Shaping a nanobody interface against the ribonuclease VapC

A protein surface that mixes hydrocarbon with charge poses two problems at once: a binder must cover the nonpolar groups, yet it cannot strip water from the charged ones without offering something in return. The largely helical site considered here, on the ribonuclease VapC from Gammaproteobacteria, is such a surface. All structures and binding effects described are computational predictions, and none rests on an experimental measurement.

The target sequence is: MGYVKVTARVLFDTCVWIDFLRFPDGRAGDLLAEALEDDTALLCGAITTELLQGAKSSKENKQLDLIFSSIESLPCDESLWHEAGLVLQKLRQQGITVPLTDALIAVIAKKHHVDVVTLDKHFKYLPVKGWRNK

The starting binder is a nanobody (VHH) with the sequence: DVQLQESGGGLVQAGGSLRLSCAASGSILDLLQIGWWRQAPGKEREFVARIILGFIITLADSVKGRFTISIDSAENTLALQMNRLKPEDTAVYYCFAKHRRGYWGQGTQVTVSS

Backbone model:
Amino acid sequence: MGYVKVTARVLFDTCVWIDFLRFPDGRAGDLLAEALEDDTALLCGAITTELLQGAKSSKENKQLDLIFSSIESLPCDESLWHEAGLVLQKLRQQGITVPLTDALIAVIAKKHHVDVVTLDKHFKYLPVKGWRNK
Amino acid sequence: DVQLQESGGGLVQAGGSLRLSCAASGSILDLLQIGWWRQAPGKEREFVARIILGFIITLADSVKGRFTISIDSAENTLALQMNRLKPEDTAVYYCFAKHRRGYWGQGTQVTVSS
């Protein structure tokens, strides 16, 4: 009875998906593989857009279509767009520049109370709980 | 829904080989993942090997170098080649497939005698 694992739902950043598809034995790839098995991996529009932007072949597009049809995507409404803008404005005033997509991912994760797993150092500046950087 | 049927289990002596097969009702290449788990008596079900997106192969540390997982797309089957079998490999082996939800086969018994 005590070995039923309850794994929290997790939003995996674009870089983790790319790393997993190229190097599945990496530490971040292990986390993503476990989340796929446990049905706890999440997407959002910023991540799917970046993955599609990087795809160069019909094979890659088919892999992405399978991922997108299998994994829940968290929505991003206009209030989250506005919040992302305010986050970026505040960081710019501090001399810090982060990509729009990272800000969107962070505010989406915050709204939905999920952690973000990422390899990207920019996430230390963002208002997201439970991010992991190795 | 995906229906999975394992075959190829049996009794084999330690050091021997066995090949398991899993037939799927739908195209295996349309699945996010397909693989093998096993459960020994009194133990939790544990991961053995899987293929994600038809080409990303992961094996449990305990079977690396001894087991090989593959898809036969023409026969629409998943295979597990098990070499240098040990008594601790004795278990019911389950085929598992996932697209949006997970599907399990009924399992096939593998018994490795010393």

Residues are numbered sequentially along each chain, not by an antibody scheme. Each mutant is made from the running best and compared with it. Initially this is the starting design, which cannot be placed reliably on VapC, so its residues have no assignable contacts.

The first mutant carries methionine in place of Leu31 in the binder loop CDR1, with histidine in place of Leu53 and valine in place of Ile56 in CDR2. Together they are expected to reduce affinity. The mutant's position on the target is also uncertain, so contacts cannot explain the loss.

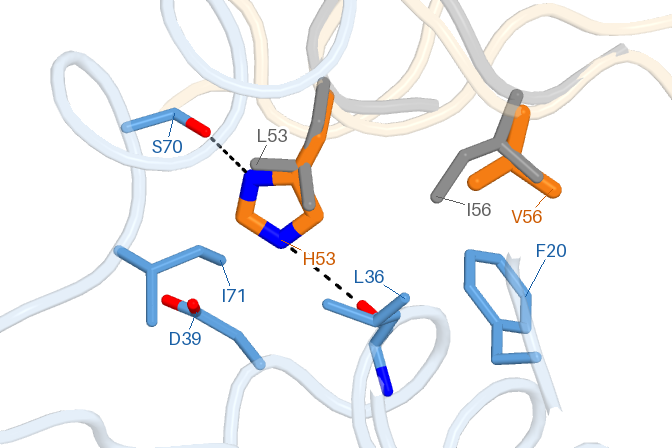
Histidine in place of Leu53 and valine in place of Ile56, with the old binder laid onto the new pose, old side chains in gray, new ones in orange, and target Phe20, Leu36, Asp39, Ser70 and Ile71 in blue. Each close-up shows one of several predicted models, with close polar atoms joined by dashes; the description keeps to bonds found in a majority of the models.

The next has tryptophan in place of Ile52 and lysine in place of Leu53 in CDR2, plus tyrosine in place of His99 in CDR3. This set is also expected to reduce affinity, and no dependable complex emerges. Added bulk or charge may suit CDR2 poorly, but the effects cannot be separated.

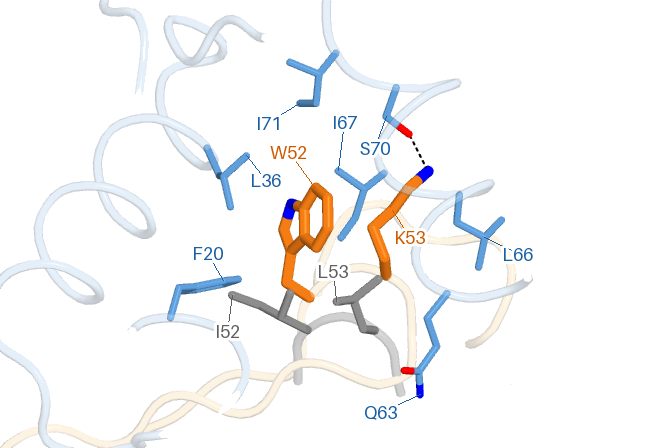
Lysine in place of Leu53 and tryptophan in place of Ile52, with target residues including Phe20, Leu36, Leu66 and Ile67.

Lysine in place of Gln33, leucine in place of Ile52 and methionine in place of Lys98 alter CDR1, CDR2 and CDR3, respectively. Reduced affinity is expected. A positive charge has in effect moved between loops, but without a trustworthy structure the cause stays open.

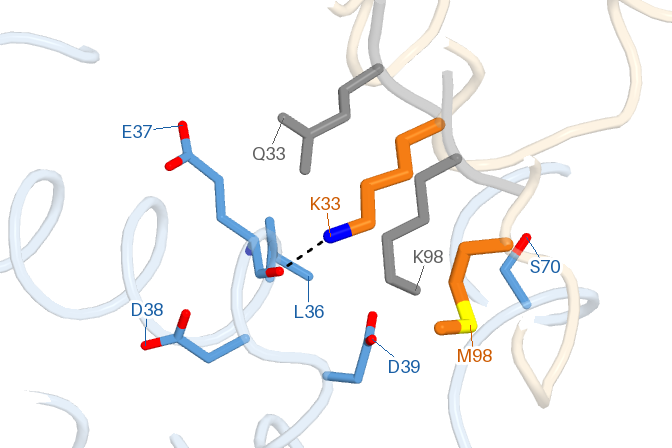
Lysine in place of Gln33 and methionine in place of Lys98, with target Leu36, Glu37, Asp38, Asp39 and Ser70.

Another mutant combines phenylalanine in place of Arg50 and isoleucine in place of Leu53, both in CDR2, with threonine in place of His99. The combination is expected to reduce affinity. Its binding geometry is unresolved, leaving the lost charge and the altered side-chain shapes as possible causes.

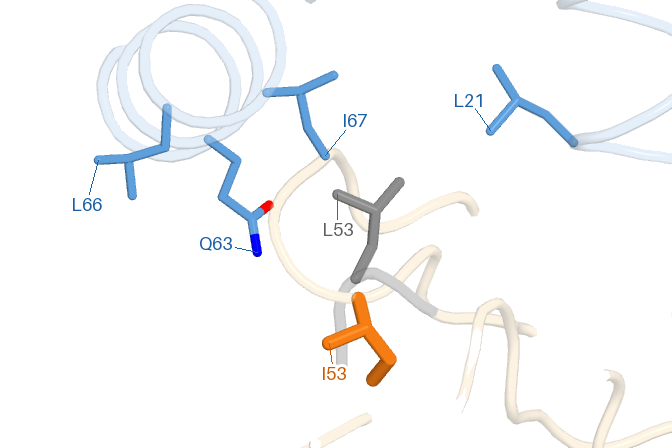
Isoleucine in place of Leu53, with target Leu21, Gln63, Leu66 and Ile67.

Tyrosine in place of Ile52, on its own, exchanges a branched aliphatic group in CDR2 for an aromatic ring. Affinity is expected to stay about the same. The complex remains uncertain, though the result suggests that a ring here is neither a clear burden nor a help.

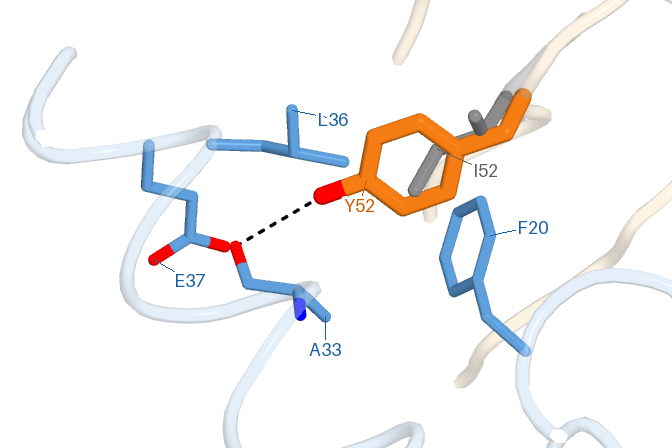
Tyrosine in place of Ile52, with target Phe20, Ala33, Leu36 and Glu37.

In CDR3, glutamate in place of Arg100 reverses a charge. This single substitution is expected to reduce affinity. No contacts can be assigned, so a preference for positive charge at this position is only an inference.

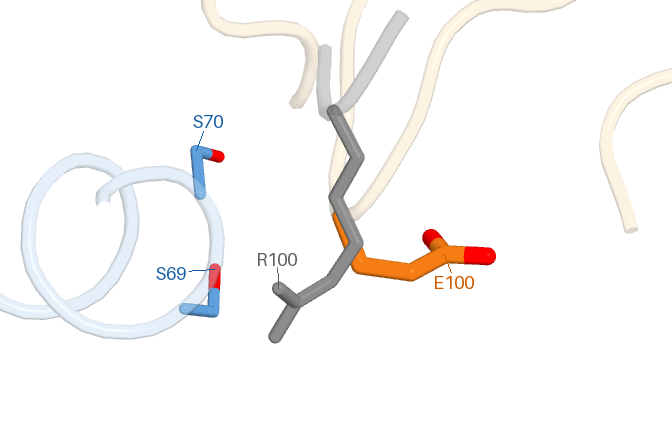
Glutamate in place of Arg100, with target Ser69 and Ser70.

Leucine in place of Gly54 adds a nonpolar side chain to CDR2 and restricts its backbone. Little change in affinity is expected. The nanobody still has no well-defined placement, so this extra hydrocarbon appears insufficient to anchor it.

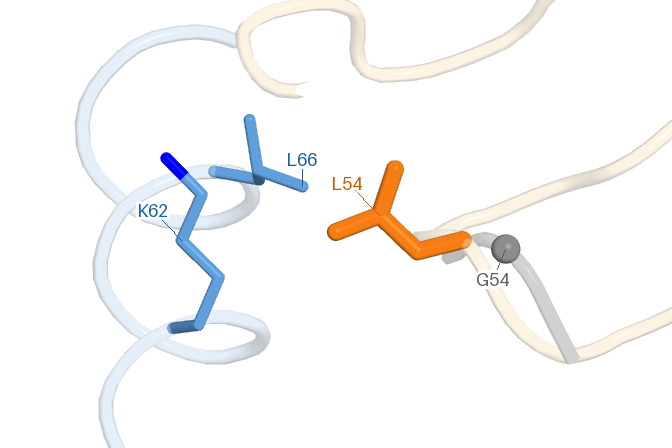
Leucine in place of Gly54, with target Lys62 and Leu66.

Serine in place of His99 trades a ring in CDR3 for a small hydroxyl-bearing group. It is expected to leave affinity essentially unchanged. In the modelled mutant, Ser99 only grazes target Ser70, and the histidine ring seems dispensable in this background.

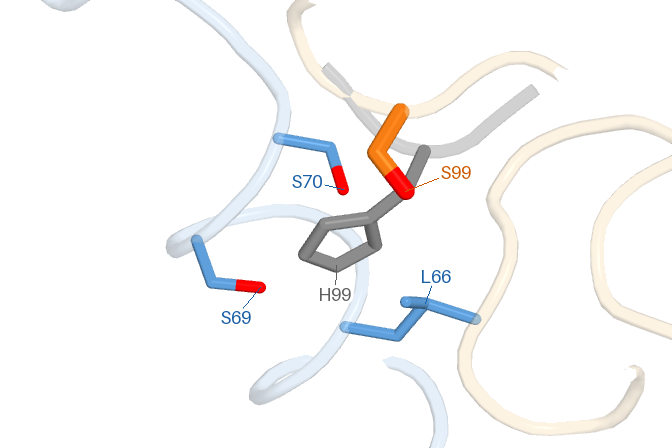
Serine in place of His99, with target Leu66, Ser69 and Ser70.

Proline in place of Leu31 is next combined with leucine in place of Arg50 and glutamate in place of Leu53. These substitutions are expected to reduce affinity. A constrained CDR1 or a more negative CDR2 could be responsible, but the modelled complex is too doubtful to decide.

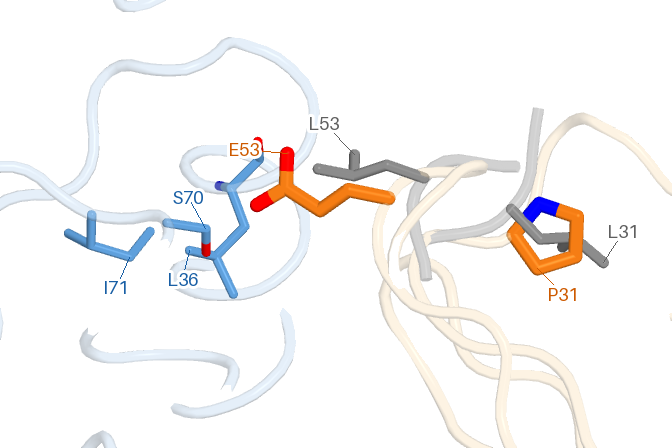
Glutamate in place of Leu53 and proline in place of Leu31, with the old binder laid onto the new pose and target Leu36, Ser70 and Ile71 drawn.

Phenylalanine in place of Arg100 puts an uncharged ring in CDR3. The expected effect is reduced affinity, again without a reliable structure. Since both an acid and an aromatic group fare worse than arginine, its positive charge or its long, flexible reach may matter.

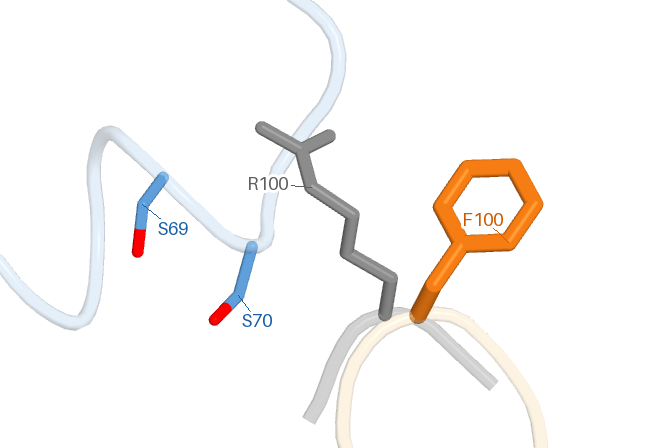
Phenylalanine in place of Arg100, with target Ser69 and Ser70.

The starting design, still the running best, next receives leucine in place of Gln33, removing a polar amide from CDR1. This substitution is expected to enhance affinity greatly, and the mutant becomes the running best. The nanobody now takes a defined position, with Leu33 resting against target Glu37. Glutamate has a hydrocarbon stem beneath its charged tip, and leucine may cover that stem without the cost of dehydrating an amide. So large an effect suggests that it also helps the surrounding loops settle onto the target.

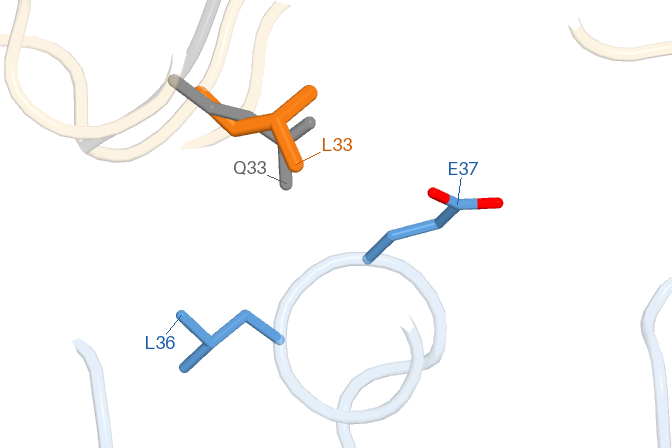
Leucine in place of Gln33, with target Leu36 and Glu37.

With Leu33 retained, the next mutant has lysine in place of Leu31, proline in place of Ile56 and asparagine in place of Lys98. In the running best, Leu31 brushes target Leu66, Ile56 lies against target Phe20 and Pro24, and Lys98 both packs against target Asp39 and forms a salt bridge with it. The substitutions are expected to reduce affinity sharply and are not kept. Lys31 still brushes Leu66, Pro56 retains only Pro24, and Asn98 exchanges the salt bridge for a hydrogen bond to the backbone of target Leu36. Elsewhere, binder Leu32 gains target Leu66 and Ile67, and binder Leu33 gains Leu36. However, binder Ile52 leaves Leu36, binder Phe55 leaves target Gln63, and binder His99 loses its hydrogen bond to target Ser69. The broken charge pair and lost packing on Phe20 are plausible causes, although neither is isolated.

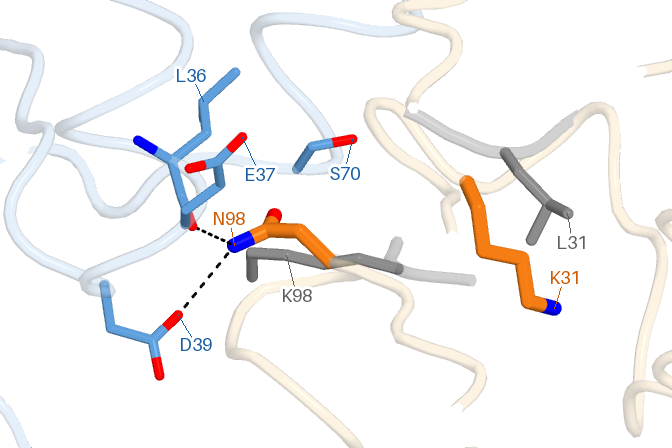
Asparagine in place of Lys98 and lysine in place of Leu31, with target Leu36, Glu37, Asp39 and Ser70.

A further mutant has phenylalanine in place of Leu31, leucine in place of Gly54 and aspartate in place of Phe55. Beforehand, Leu31 only skims target Leu66, while in CDR2 Gly54 has no consistent partner and Phe55 leans on target Gln63. The set is expected to enhance affinity, and all three substitutions join Leu33 in the running best. Phe31 remains marginal, but Leu54 lies against target Lys62 and Leu66, and Asp55 forms a salt bridge with target Lys59. Binder Asp30 also gains a salt bridge with Lys62, and binder Leu53 gains packing against target Phe20 and a backbone hydrogen bond to Gln63, while binder Ile52 loses target Leu36. The likely benefit is a closer match to a helix bearing both lysines and exposed hydrocarbon. Leu54 alone makes little difference in the starting design, so any contribution from it probably depends on context, and no single substitution can take the credit.

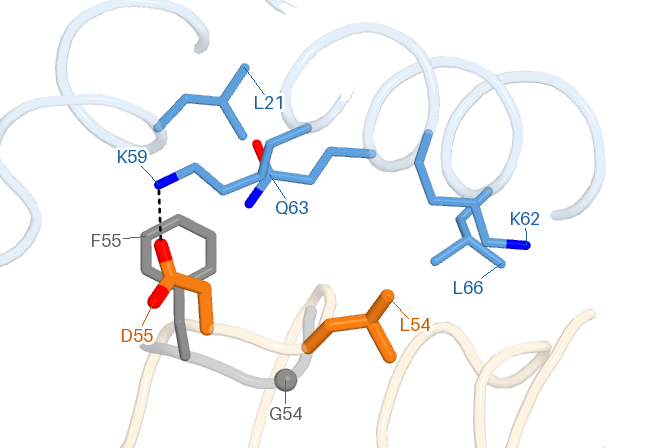
Aspartate in place of Phe55 and leucine in place of Gly54, with target Leu21, Lys59, Lys62, Gln63 and Leu66.

Isoleucine in place of Leu33 moves the branch point of the side chain that rests on target Glu37. No appreciable change in affinity is expected, and leucine stays. Ile33 reaches target Leu36 as well as Glu37, while binder Ile56 loses target Pro24. These changes may offset each other, or either aliphatic shape may simply suffice.

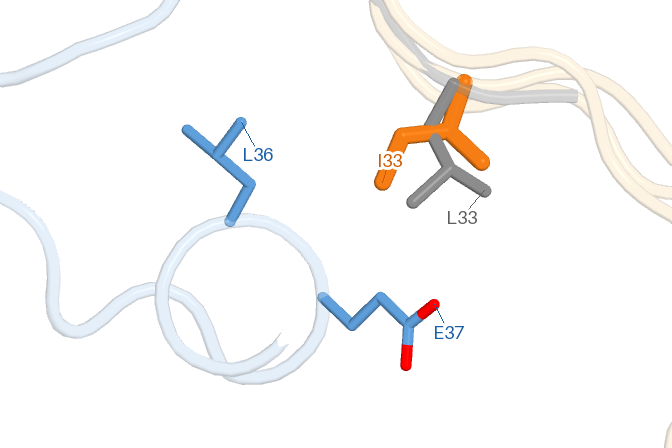
Isoleucine in place of Leu33, with target Leu36 and Glu37.

Lysine in place of Thr58 adds charge at a CDR2 position that has no persistent contact with VapC. Affinity is expected to be much the same, and the running best stands. The lysine finds no steady partner either, probably because it lies outside the interface.

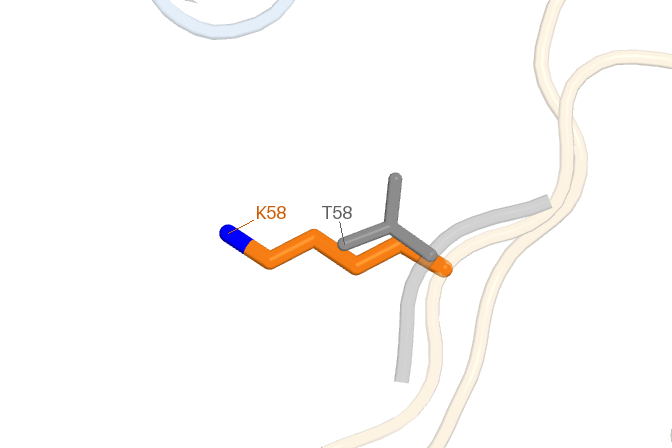
Lysine in place of Thr58, with no target residue close enough to be drawn.

Serine in place of Asp30, in CDR1, is combined with isoleucine in place of Leu33 and aspartate in place of His99. In the running best, Asp30 pairs with target Lys62, Leu33 meets target Glu37, and His99 sits against target Ser69 and Ser70, hydrogen bonding to the former. The substitutions are expected to leave affinity about level and are not carried forward. Ser30 makes only glancing contact with target Leu66, as does Asp99 with Ser70. Ile33 again adds target Leu36, and binder Ile56 again loses target Pro24. The lost salt bridge and hydrogen bond may be worth little because water can satisfy the same groups.

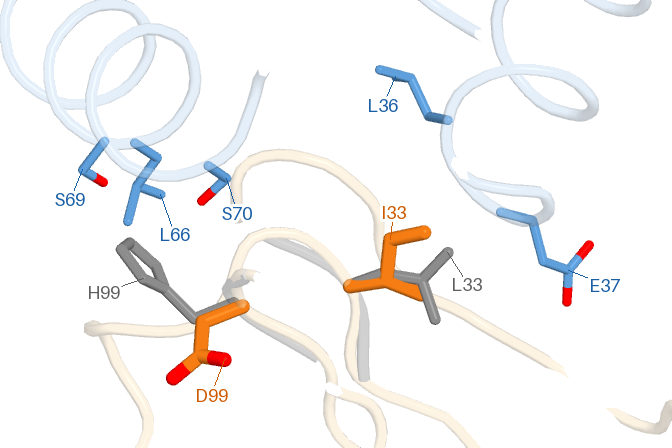
Aspartate in place of His99 and isoleucine in place of Leu33, with target Leu36, Glu37, Leu66, Ser69 and Ser70.

The best design overall therefore has phenylalanine in place of Leu31, leucine in place of both Gln33 and Gly54, and aspartate in place of Phe55. Together these are expected to enhance affinity greatly over the start, though the interface is predicted with only moderate confidence.

Its sequence is: DVQLQESGGGLVQAGGSLRLSCAASGSILDFLLIGWWRQAPGKEREFVARIILLDIITLADSVKGRFTISIDSAENTLALQMNRLKPEDTAVYYCFAKHRRGYWGQGTQVTVSS

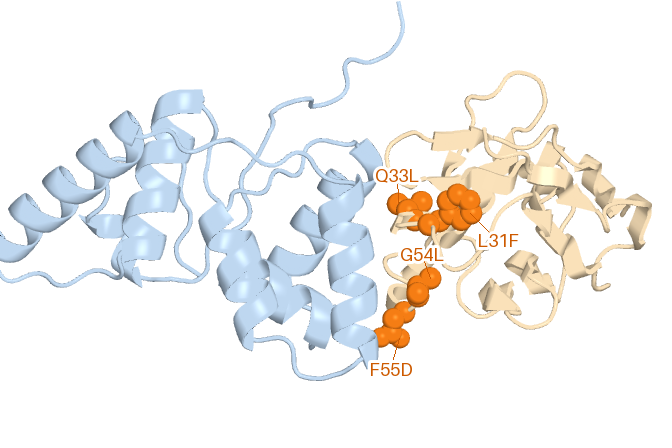
The whole final complex, with the target in pale blue, the binder in pale orange and the side chains that differ from the start as orange spheres.

Against this target, the predictions most clearly favor an aliphatic side chain, leucine or isoleucine, at binder position 33, beside target Glu37. It belongs to a broader nonpolar face: binder Leu32 meets target Leu36 and Ser70, binder Ile52, Leu53 and Ile56 gather around target Phe20, and binder Leu53 and Leu54 cover target Leu66. Complementary charges accompany this packing, with binder Arg50, Lys98 and Asp55 paired to target Glu37, Asp39 and Lys59, respectively. Binder positions 30, 58 and 99 appear more tolerant.

The predictions disfavor glutamine at binder position 33 and, at least in the starting design, glutamate or phenylalanine in place of Arg100, which rests against target Ser70 in the final model. Every mutant that replaces binder Arg50, Leu53, Ile56 or Lys98 also has lower predicted affinity, although always alongside other substitutions. The favored binder thus keeps these residues, presenting branched hydrocarbon to the target's nonpolar surface and opposite charges to the acids and lysines around it.